Engineer: A phenylalanine sits on a helix beside a strand at the binding site of this Photorhabdus PAS domain-containing protein.

The target sequence is: MSQITPQLTNMWDKSHDSWFVKDKNLRFIYANKVFIRLGKLPENFDVIGYTAKELPTPFNYLANFFEKHDRKVLQSMQRISSIGADLQSNGQQLKPYFCEKYPLMDEDNQCIGVICRIKEISHFSIHNYIKHSPSIPNRFRVAARRQVNESPGA

The starting minibinder is: DSVFIPIDVDQEDENTLLVRVPFRVDSKDEDEIQERVDLVRNFVERHIGPIDEIKREPPPDGDPDAYVIIITLRLRYANEAERQAILDRIFSLS

How do they meet?

Analyst: The binder's first strand pairs with target Ile83, Ala85 and Leu87, while its side chains touch target Tyr61, Leu62 and that phenylalanine, Phe65. Every structure and binding outcome here is computed, and none is measured.

Engineer: Taking the start as the incumbent, what do R36E and L39F in the binder's first helix do?

Analyst: They are predicted to impair binding greatly. Leu39 rests against target Leu87 and Ser89, whereas Phe39 only grazes Ser89, and Glu36 makes no lasting contact. The pose shifts and strand pairing with Leu87 breaks, perhaps because the ring fits poorly.

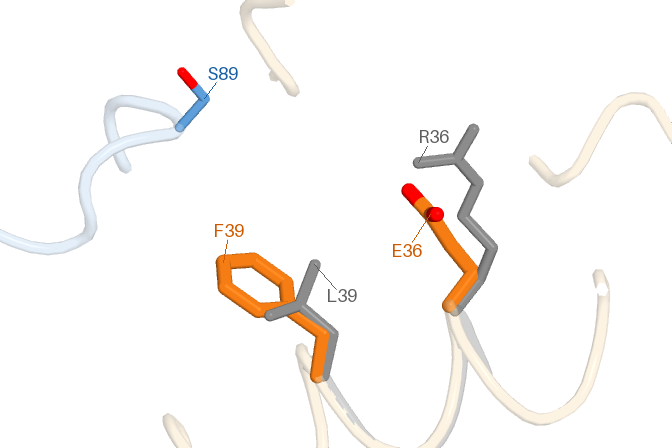
L39F and R36E near target Ser89, with old side chains gray, new ones orange and target residues blue. Dashes in these pictures mark polar contacts in a single prediction; the text counts only contacts that most of the models share.

Engineer: What about R24M in the second strand, with V40I in the first helix?

Analyst: This variant is predicted to impair binding severely. Met24 still touches target Tyr61 but lacks arginine's backbone hydrogen bond to it. Ile40 gives up a faint contact with target Leu87, and the pose moves. Either mutation could be responsible.

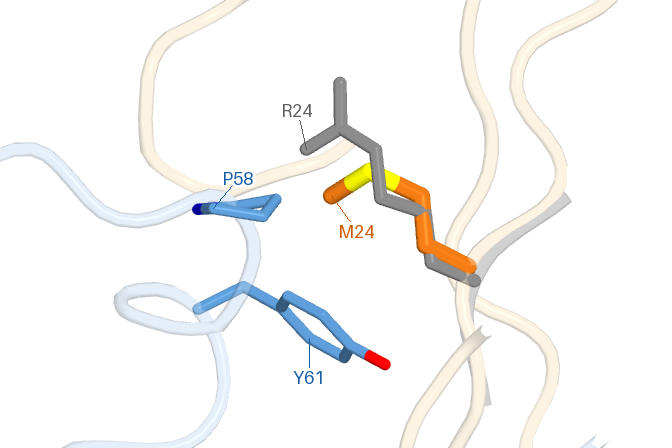
R24M beside target Pro58 and Tyr61.

Engineer: And P6Y with R20Y, on the first and second strands?

Analyst: Predicted binding is about unchanged. Tyr6 trades proline's contact with target Leu62 for hydrogen bonds to His69 and Ser82. Tyr20 meets target Phe65 and removes a like charge near Lys68. However, binder Phe4 and Ile7 lose packing, possibly cancelling the gains.

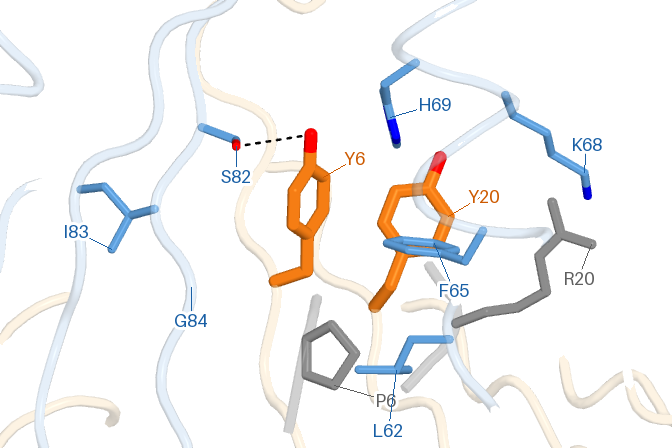
P6Y and R20Y with target Phe65, Lys68, His69 and Ser82.

Engineer: How do F4L, in the first strand, and R36S fare?

Analyst: They are predicted to impair binding sharply. Phe4 spans target Phe59, Leu62 and the strand from Gly84 to Asp86. Of those, Leu4 keeps only Asp86, touching Leu38 and Tyr97 instead. Ser36 forfeits just a marginal contact, so the missing ring is the likelier cause.

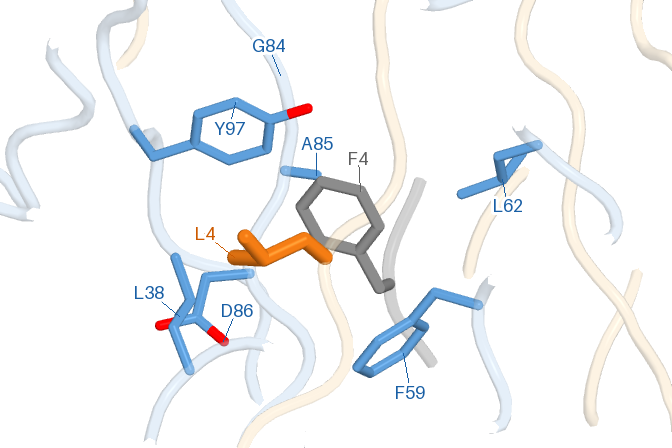
F4L among target Leu38, Phe59, Leu62, Asp86 and Tyr97.

Engineer: What of the loop mutations P60K and L93E?

Analyst: These are predicted to impair binding by a wide margin. Lys60 abandons proline's packing against target Tyr61. Glu93 hydrogen-bonds to target His123 but leaves Ile83 and Pro96, nonpolar partners that probably suit leucine better.

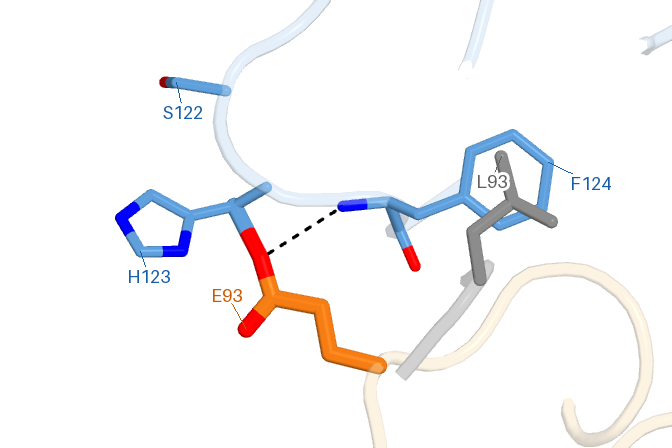
L93E near target His123 and Phe124.

Engineer: And D8W in the first strand, with P60G?

Analyst: The pair is predicted to impair binding. Asp8's salt bridge to target Lys68 and hydrogen bond to His69 disappear. Trp8 lies against target Phe65, Phe66 and Ile83, and Gly60 bonds to Tyr61's backbone, but in a different pose, which obscures the cause.

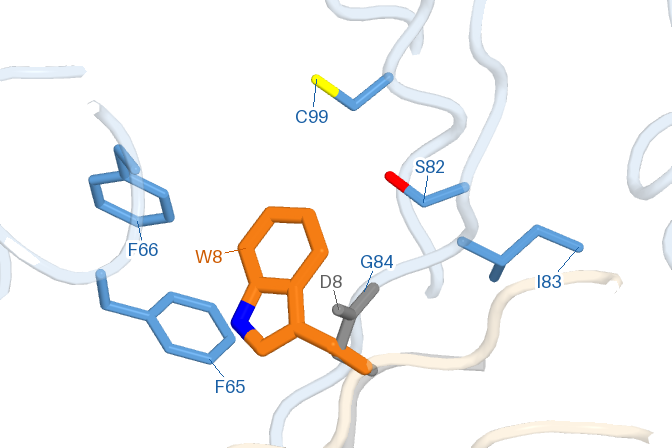
D8W with target Phe65, Phe66 and Ile83.

Engineer: What happens with P6A and L93R?

Analyst: They are predicted to impair binding. The small Ala6 keeps target Leu62 but loses Phe65, and Arg93 finds no stable partner to replace target Ile83 and Pro96. Both sacrifice nonpolar contact.

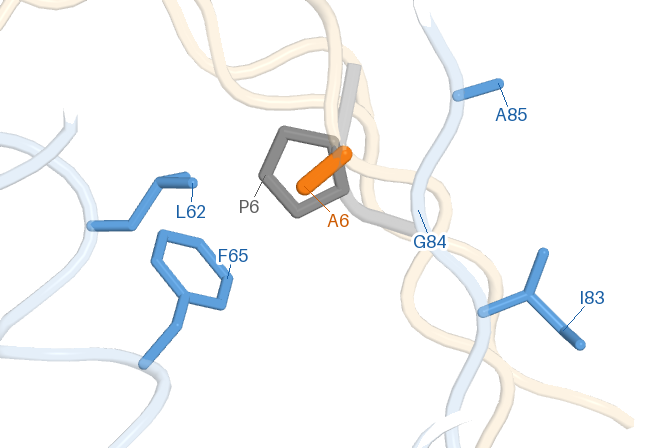
P6A near target Leu62 and Phe65.

Engineer: What about P6F with R24K?

Analyst: This variant is predicted to improve binding and becomes the incumbent. Phe6 adds target Phe66 and Gly84 to proline's contacts, plausibly filling the space between helix and strand. The pose shifts, bringing binder Val9 and Asp10 onto target Ser81. Lys24 touches target Tyr61 without arginine's hydrogen bond, so that bond seems dispensable.

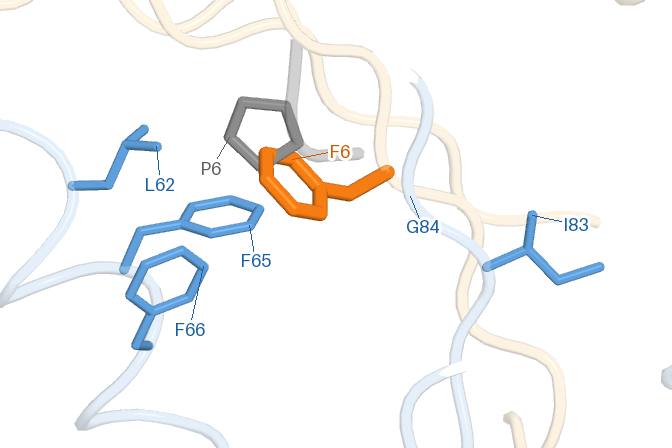
P6F among target Leu62, Phe65, Phe66 and Gly84.

Engineer: On that background, what do P22E and V68M do in the second and fourth strands?

Analyst: They are predicted to impair binding. Pro22 sits against target Leu62 and Phe65, which Glu22 merely brushes; a charge probably suits that oily surface poorly. Met68 touches target Tyr61 as valine does.

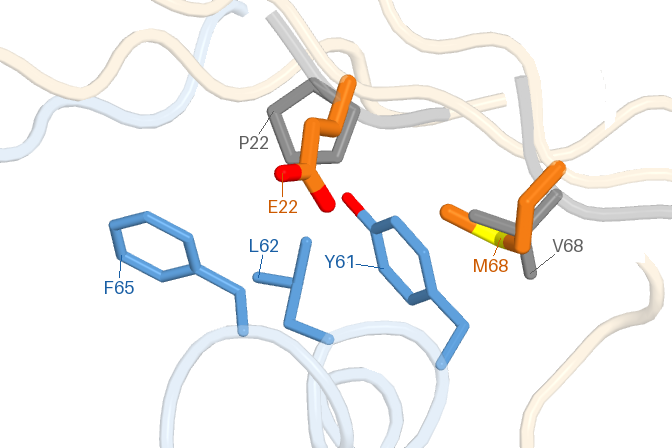
P22E and V68M with target Tyr61, Leu62 and Phe65.

Engineer: And I5L in the first strand, with D10T in the following loop?

Analyst: This combination is predicted to impair binding. Thr10 touches target Ser82 and loses aspartate's hydrogen bonds to Ser81. The strand slips by two residues, pairing Leu5 with target Leu87 instead of Ala85.

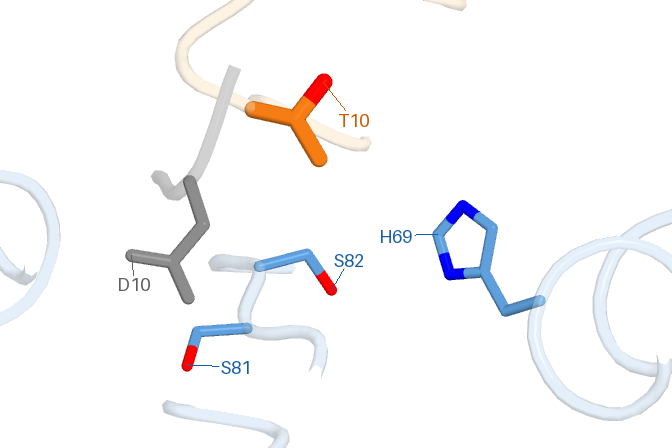
D10T near target Ser81 and Ser82.

Engineer: What if I5L comes with F4Y?

Analyst: Predicted binding holds roughly level, so the incumbent stays. Tyr4 retains target Phe59 and Asp86, though not Leu62. Leu5 swaps side-chain contact from target Leu94 to Leu87 but stays paired with Ala85, suggesting that D10T contributes to the previous slip.

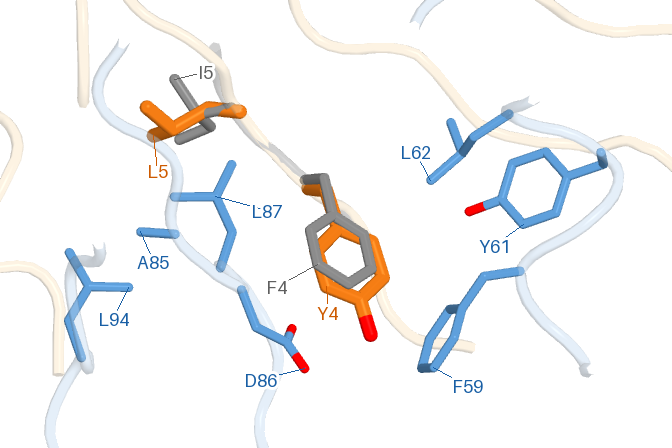
F4Y and I5L with target Phe59, Ala85, Asp86 and Leu87.

Engineer: How about P60Q, with I90Y in the second helix?

Analyst: Together they are predicted to impair binding. Pro60 now nestles against target Lys53, Tyr61, Ala63 and Asn64, whereas Gln60 keeps only Tyr61. Its new hydrogen bond there may not repay the lost packing. Tyr90, like isoleucine, scarcely reaches the target.

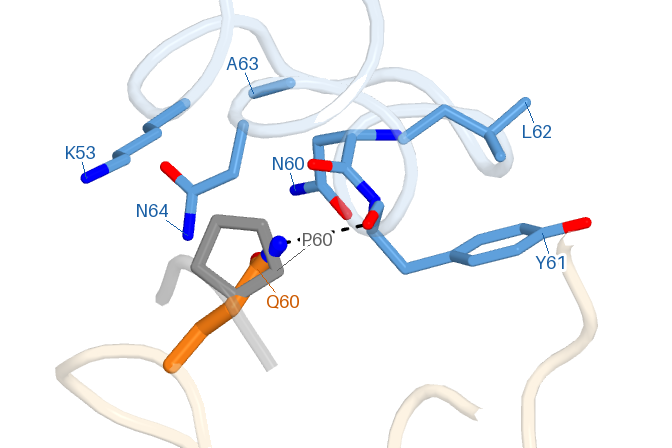
P60Q near target Lys53, Tyr61, Ala63 and Asn64.

Engineer: And V3T in the first strand, with R83Y in the second helix?

Analyst: They are predicted to impair binding. Thr3 preserves valine's contacts with target Leu87, and Tyr83 settles against target Ile130, so local contacts offer little explanation. Farther away, binder Asp10 loses its hydrogen bonds to target Ser81.

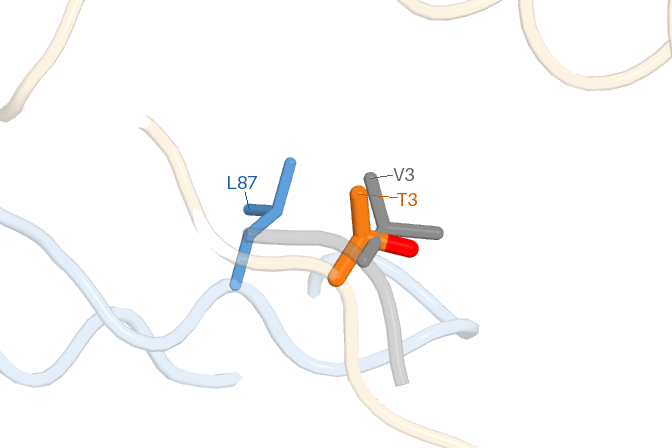
V3T beside target Leu87.

Engineer: What do V3W and P60H give?

Analyst: This variant is predicted to impair binding. Trp3 keeps the strand pairing, but its side chain moves from target Leu87 to Ser89. His60 leaves target Lys53 while hydrogen-bonding to the backbone of Tyr61 and Asn64. The contacts don't clearly account for the decline.

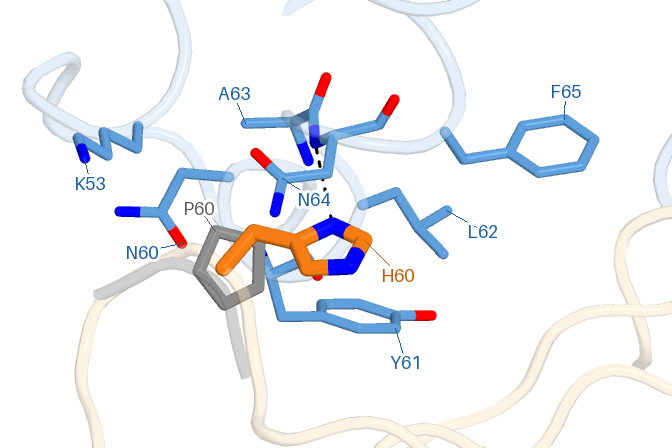
P60H with target Lys53, Tyr61 and Asn64.

Engineer: What about S2N, near the binder's amino terminus, with L93Y?

Analyst: Little change in binding is predicted, and the incumbent remains. Asn2, like serine, only skims target Tyr61. Leu93 has no steady contact in this pose, and Tyr93 just brushes target Gln92 to Leu94, so little seems at stake.

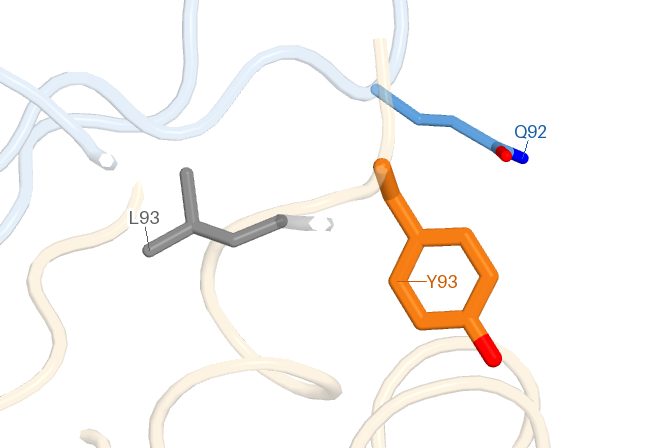
L93Y near target Gln92.

Engineer: And P22A, with F91L in the second helix?

Analyst: They are predicted to improve binding and are carried forward. Ala22 keeps target Phe65 but loses Leu62. Leu91 retains only target Ile83 and Ile126 from phenylalanine's broader patch. Meanwhile, binder Asp1 regains hydrogen bonds to target Ser89, and Ser2 meets Gln88. Smaller side chains may let the strand seat better, though neither mutation is isolated.

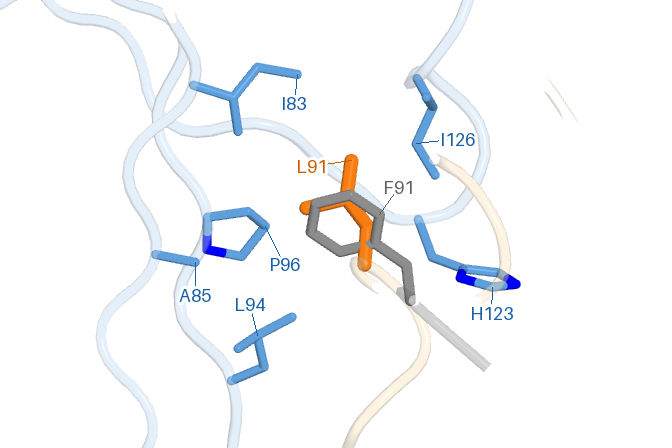
F91L with target Ile83, Pro96 and Ile126.

Engineer: Which design is best overall?

Analyst: The one carrying P6F, R24K, P22A and F91L, which is predicted to improve binding greatly over the start, with a confidently modelled interface.

Its sequence is: DSVFIFIDVDQEDENTLLVRVAFKVDSKDEDEIQERVDLVRNFVERHIGPIDEIKREPPPDGDPDAYVIIITLRLRYANEAERQAILDRILSLS

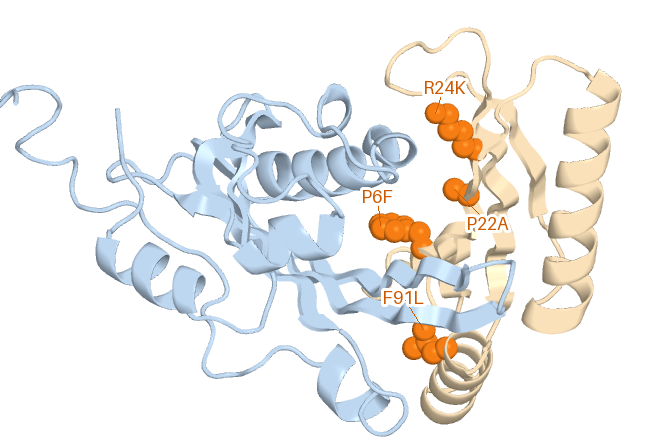
The final complex, with the target pale blue, the binder pale orange and mutated side chains as orange spheres.

Engineer: So what does this target want?

Analyst: The predictions favor a strand whose Val3, Ile5 and Ile7 pair with target Leu87, Ala85 and Ile83. They favor an aromatic ring at binder position 4, phenylalanine at 6, where it finally rests on target His69 and Ser82, and Asp10 bonding to target Ser81. Around the strand, they favor Pro60 and Lys24 against target Tyr61, a small nonpolar residue at 22 against Phe65, and leucine at 91 against Ile83 and Ile126.

They weigh against charges at binder positions 22 and 93, bulk at 3, 8 and 39, and replacing Pro60, although all of this rests on paired mutations. Extra contacts alone don't guarantee better predicted binding.